# Side-chain changes in a minibinder against a Neobacillus cupin

The site on this cupin domain-containing protein from Neobacillus poses a mixed chemical problem. Valines, leucines and prolines lie among histidines, lysines, a glutamine and exposed backbone groups, so a binder must cover nonpolar surface while accommodating its polar neighbours.

Target sequence: MTAVPLLFLPGQKLPAHKHPGAEVYLFVVSGNGTMIIDGKETEVTETDVIHTSDEEELSFANTSSDRVSLYVVLNKLSNKKI

The starting design is a helical minibinder of 64 residues: SPPEFKTYEEIKAYAEEVIKYMKKKGASAEEIKYVYSLLKEAKKDGNYQNVAHMLALEALQVDA

All structures and binding effects reported here, however plausible, are computed predictions rather than measurements. Each binder mutant is compared with the working design, the best sequence up to that point.

## M54I/L60Y

In binder helix 3, Met54 rests against target Leu6 and Leu14, and Leu60 against target Thr2. The predicted effect of M54I/L60Y on binding is favorable, and the mutant becomes the working design. Ile54 keeps only target Leu6, while Tyr60 hydrogen-bonds to the target's Met1 backbone and touches its Thr2, Leu74 and Lys76. Either change could be responsible.

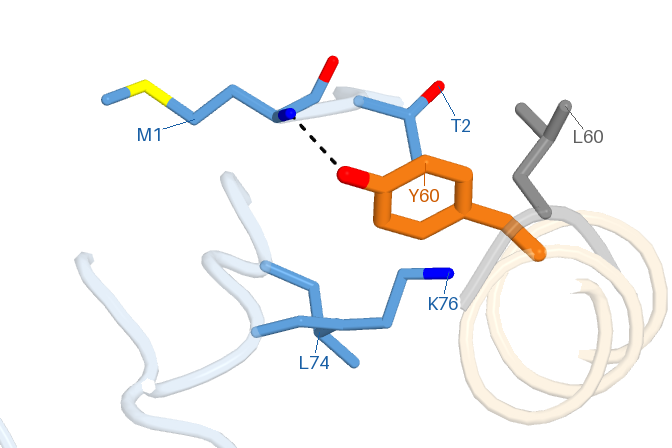
L60Y is shown with the old side chain gray, the new one orange, and target Met1, Thr2, Leu74 and Lys76 blue. These views use one predicted model apiece and draw its polar contacts as dashes; some don't hold up in repeat predictions, and the text doesn't count them.

## Q61N

Binder Gln61, in helix 3, hydrogen-bonds to the target's His19 and Pro20 backbone and touches its Ala22 and Leu74. Q61N is predicted to be about as effective a binder as the working design and is not kept. Asn61 retains only target Leu74, suggesting that the other contacts add little.

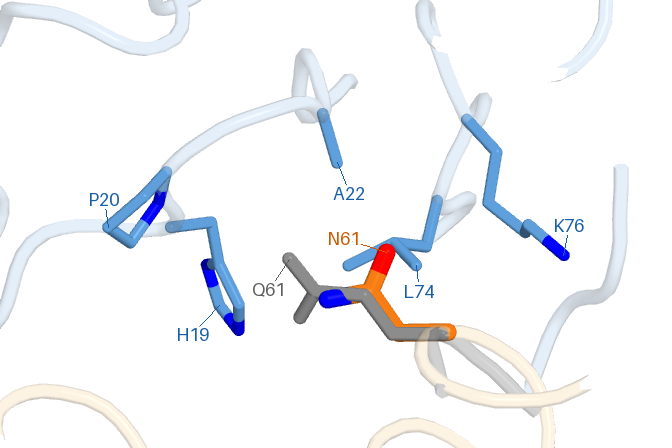
Q61N is shown with target His19, Pro20, Ala22 and Leu74.

## E41Y/H53M

Glu41 in binder helix 2 touches target Lys13, and His53 in helix 3 covers target Val4 and Pro5. With E41Y/H53M, the binder is expected to bind far more loosely. Those contacts persist and Tyr41 adds target Pro15, but binder Tyr60 leaves target Leu74 and Lys76. The contacts do not readily explain so large a loss.

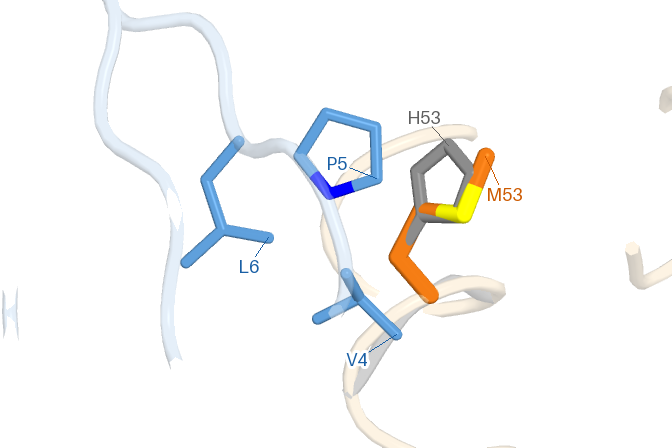
H53M is shown with target Val4, Pro5 and Leu6.

## D45E

Binder Asp45, in helix 2, lies against target Gln12 and hydrogen-bonds to it through its own backbone. What D45E does to predicted binding is reduce it sharply. Glu45 still touches that glutamine but loses the bond. With charge unchanged, the extra methylene probably disturbs a close fit.

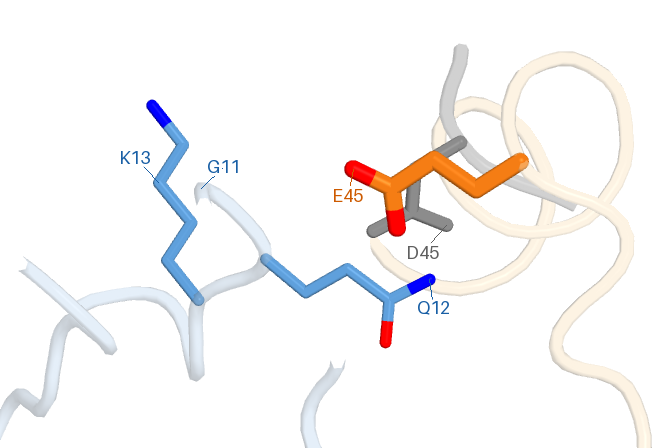
D45E is shown with target Gly11, Gln12 and Lys13.

## E41A

E41A truncates the binder glutamate that meets target Lys13. The computed effect on binding is detrimental. Ala41 only grazes target Pro15 and appears too short to reach the lysine.

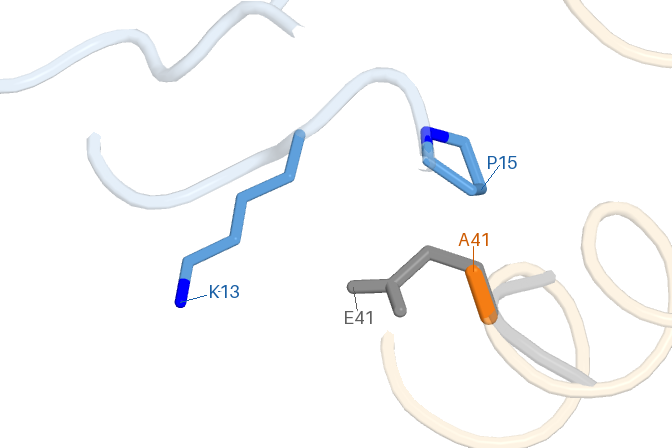
E41A is shown with target Lys13 and Pro15.

## E58H

Binder Glu58, in helix 3, hydrogen-bonds to target His19. The E58H mutant is predicted to be a weaker binder. His58 scarcely reaches that histidine, and binder Tyr60 loses its bond to target Met1. The flexible carboxylate is probably a better partner for the target's imidazole than a second ring.

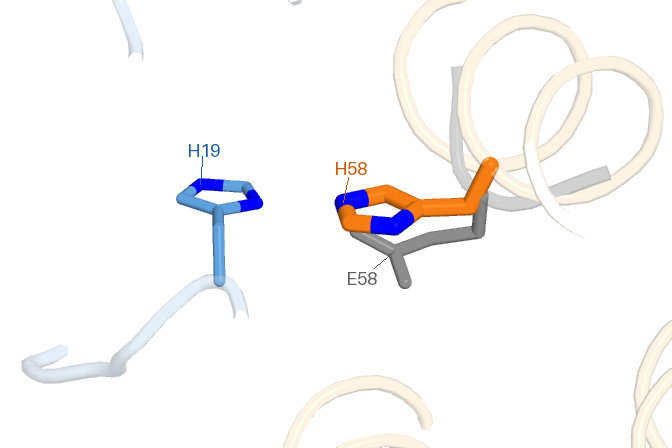
E58H is shown with target His19.

## L38A

Binder Leu38, in helix 2, sits on target Pro15. With L38A, the binder is expected to bind much as before, and the change is not kept. Ala38 makes only marginal contact with the proline, while binder Tyr34 gains target Leu14 and binder Glu41 gains target Pro15, which may compensate.

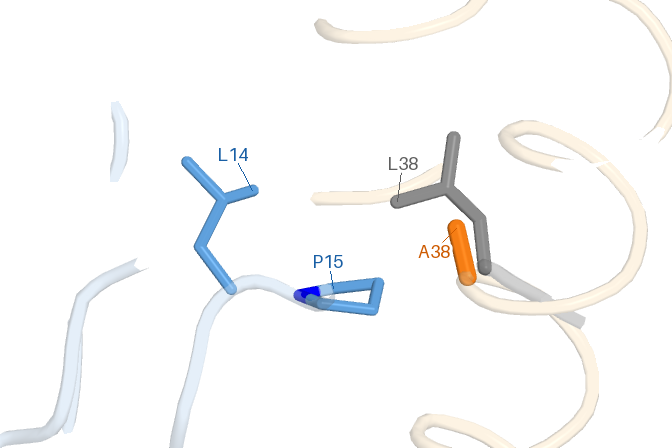
L38A is shown with target Leu14 and Pro15.

## H53N

H53N puts a small amide in place of the binder ring covering target Val4 and Pro5. What this does to modelled binding is reduce it. Asn53 keeps the valine but trades packing on the proline for a hydrogen bond to its backbone, and binder Tyr60 and Gln61 leave target Leu74. The ring may seat helix 3 better.

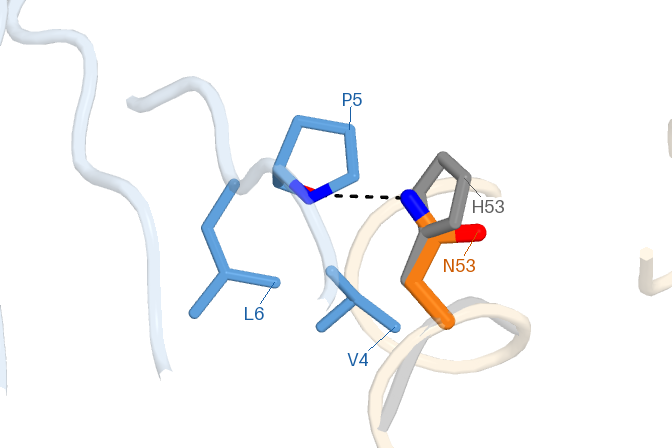
H53N is shown with target Val4, Pro5 and Leu6.

## Y34F/L38Q

In binder helix 2, Tyr34 contacts target Pro15 and His17, and Leu38 shares that proline. The predicted effect of Y34F/L38Q is detrimental. Phe34 exchanges target Pro15 for Leu14, while Gln38 stays on the proline. The cost could come from the missing hydroxyl or from placing an amide against a nonpolar ring.

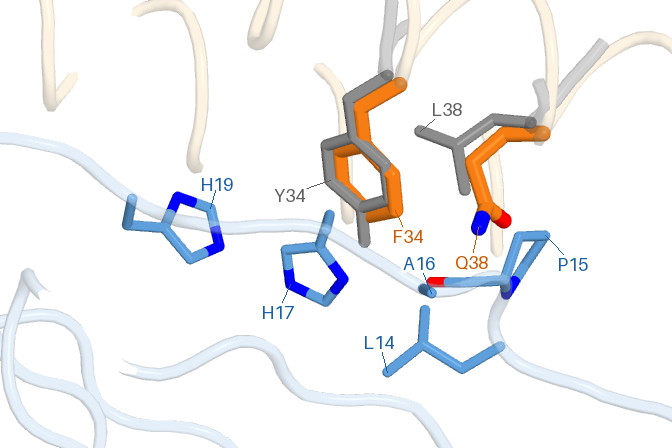
Y34F/L38Q is shown with target Leu14, Pro15 and His17.

## E41Q

E41Q removes the charge from the binder side chain beside target Lys13. The mutant is predicted to be a similarly effective binder and is not kept. Gln41 touches target Lys13 and Pro15. Taken with the alanine result, this suggests that reach matters more here than charge.

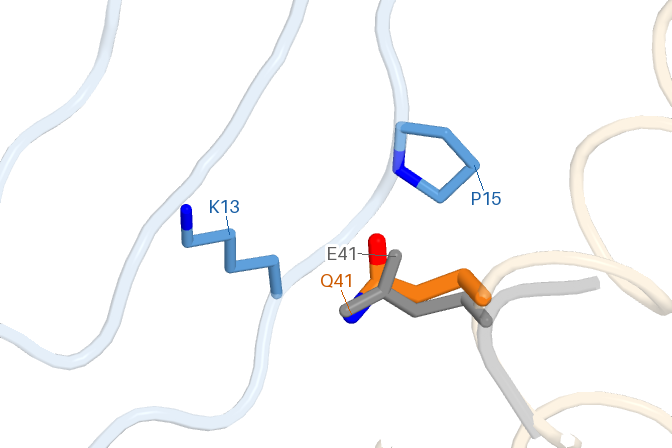
E41Q is shown with target Lys13 and Pro15.

## N50R

Binder Asn50, in helix 3, touches target Leu6 and hydrogen-bonds to the backbone of target Leu7. With N50R, the binder is expected to bind far more loosely. Yet Arg50 keeps these interactions, reaches target Phe8 and bonds to target Gln12. The contacts do not explain the loss, though confining a long, charged side chain may be costly.

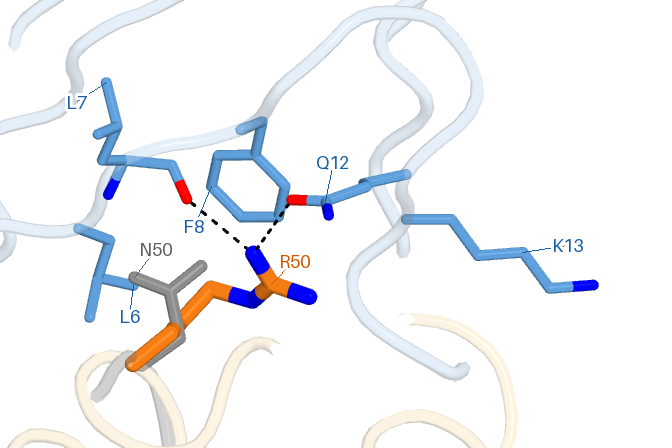
N50R is shown with target Leu6, Leu7, Phe8 and Gln12.

## L38Y/N50P

These changes replace binder Leu38, on target Pro15, and binder Asn50, on target Leu6 and Leu7. What L38Y/N50P does to predicted binding is reduce it greatly. The mutant cannot be placed reliably on the target. Proline lacks asparagine's amide and may distort the helix, although the tyrosine could also contribute.

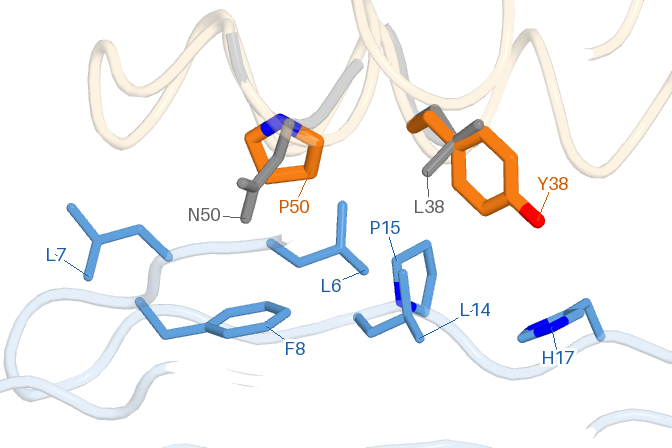
L38Y/N50P is overlaid on the working design's pose, with target Leu6, Leu7, Leu14 and Pro15.

## I54Y/E58R

Binder Ile54 touches target Leu6, and binder Glu58 bonds to target His19. The computed effect of I54Y/E58R is strongly detrimental. Tyr54 leaves the leucine and bonds to the histidine, which Arg58 only brushes. Added bulk and charge reversal are both plausible causes.

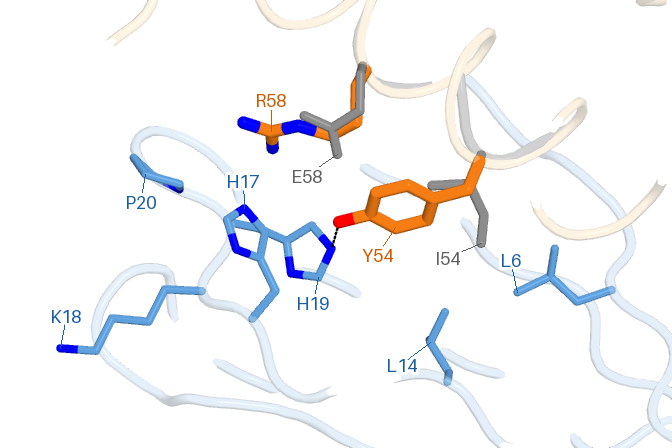
I54Y/E58R is shown with target Leu6, Leu14, His17 and His19.

## N47S

Asn47, in a binder loop, hydrogen-bonds to the target's Leu7 backbone and its Gln12. N47S is predicted to be a much weaker binder. Ser47 loses these bonds and hardly meets the glutamine, probably because a short hydroxyl cannot span what the amide bridges.

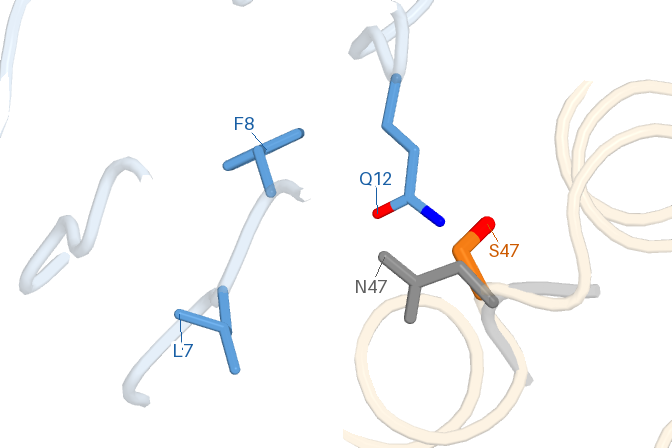
N47S is shown with target Leu7, Phe8 and Gln12.

## N50E

N50E places a carboxylate where binder Asn50 meets the target's Leu6 and Leu7 backbone. With this change, the binder is expected to bind far more loosely. No trustworthy bound arrangement emerges. Together with the arginine and proline mutants, this points to a need for a small, neutral amide.

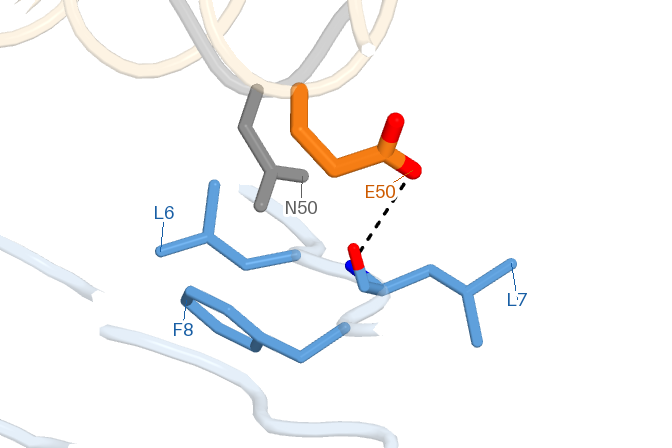
N50E is shown with target Leu6, Leu7 and Phe8.

## I54F

I54F swaps the binder isoleucine on target Leu6 for an aromatic residue. What this does to modelled binding is reduce it severely. Phe54 reaches target Leu6, Leu14, His17 and His19, but binder Ser37, Leu57 and Gln61 lose contacts. The ring may be too bulky for the helices to settle, consistent with the tyrosine mutant here.

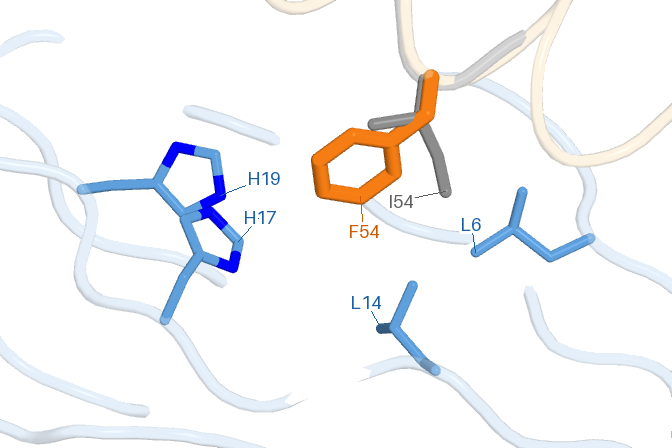
I54F is shown with target Leu6, Leu14, His17 and His19.

## Y60A

Binder Tyr60 bonds to the target's Met1 backbone and touches its Thr2, Leu74 and Lys76. The predicted effect of Y60A is favorable, and the mutant becomes the working design. Ala60 touches only target Thr2. The tyrosine's contacts appear dispensable, and alanine's strong helix preference may account for the gain.

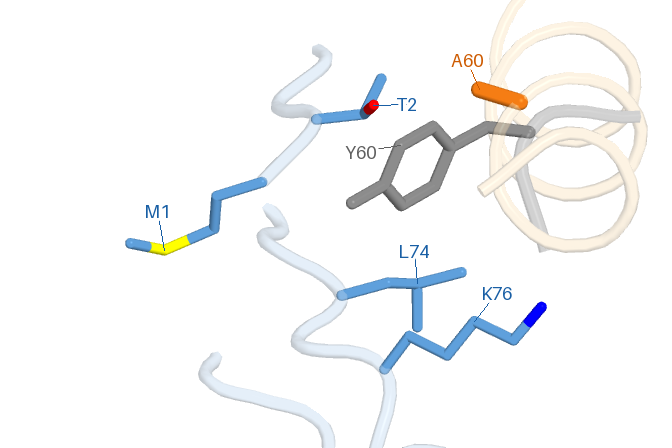
Y60A is shown with target Met1, Thr2, Leu74 and Lys76.

## Q61N alongside Ala60

In the new working design, binder Gln61 touches only target Leu74. Here Q61N is predicted to be a stronger binder and is carried forward. Asn61 keeps the leucine and bonds through its backbone to target Lys76, which binder Ala64 now also touches. Since this change is neutral beside Tyr60, the smaller neighbour may let the helix end settle closer.

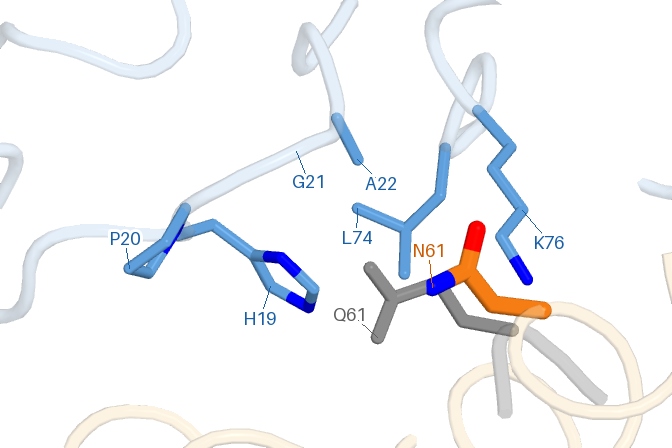
Q61N is shown with target Ala22, Leu74 and Lys76.

## L38M/H53D

Binder Leu38 rests on target Pro15, and binder His53 on target Val4 and Pro5. With L38M/H53D, the binder is expected to bind far more loosely. Met38 adds target Leu14, while Asp53 loses target Pro5. A carboxylate on this nonpolar patch is a likely cause, though the two changes are not separated.

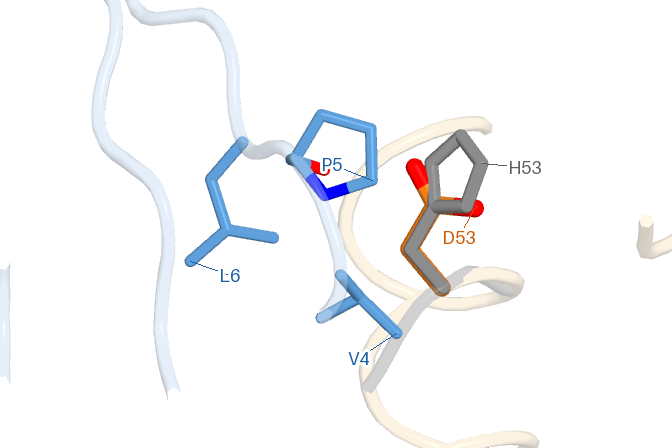
H53D is shown with target Val4, Pro5 and Leu6.

## M54I/L60A/Q61N

The best design overall carries M54I/L60A/Q61N and is predicted to bind far better than the start, with a confidently modelled interface.

Final sequence: SPPEFKTYEEIKAYAEEVIKYMKKKGASAEEIKYVYSLLKEAKKDGNYQNVAHILALEAANVDA

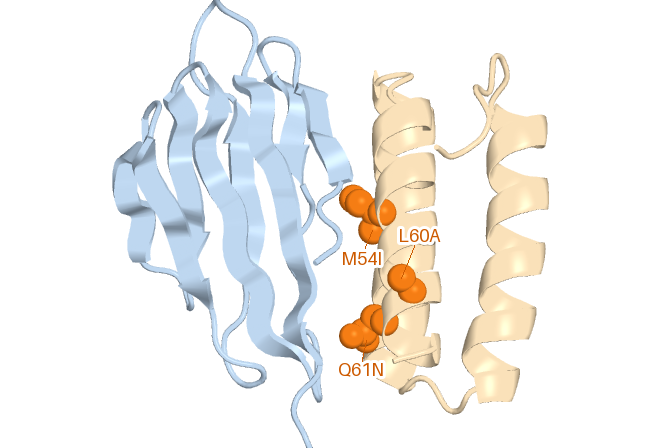
The final complex is shown with the target pale blue, the binder pale orange and the side chains of M54I/L60A/Q61N as orange spheres.

## What the target wants from a binder

The predictions favor short polar side chains around target Leu7 and Gln12, supplied by binder Asp45, Asn47 and Asn50. Every mutant that replaces one carries a large predicted cost. They also favor binder His53 over target Val4 and Pro5, an aliphatic residue such as isoleucine at binder position 54 against target Leu6, and binder Glu58 facing target His19.

Binder position 41 appears to need a flexible side chain, charged or not, that reaches target Lys13, whereas position 38 tolerates alanine. Binder Tyr34 and Leu57 add packing, though neither is tested alone. At the end of helix 3, the compact pair Ala60 and Asn61 is preferred.

The predictions disfavor aromatic rings at binder position 54, long charged residues at 50, and loss of the hydrogen bonds at 47 or 58. Extra contacts alone are a poor guide, since larger side chains can touch more of this target while lowering predicted binding.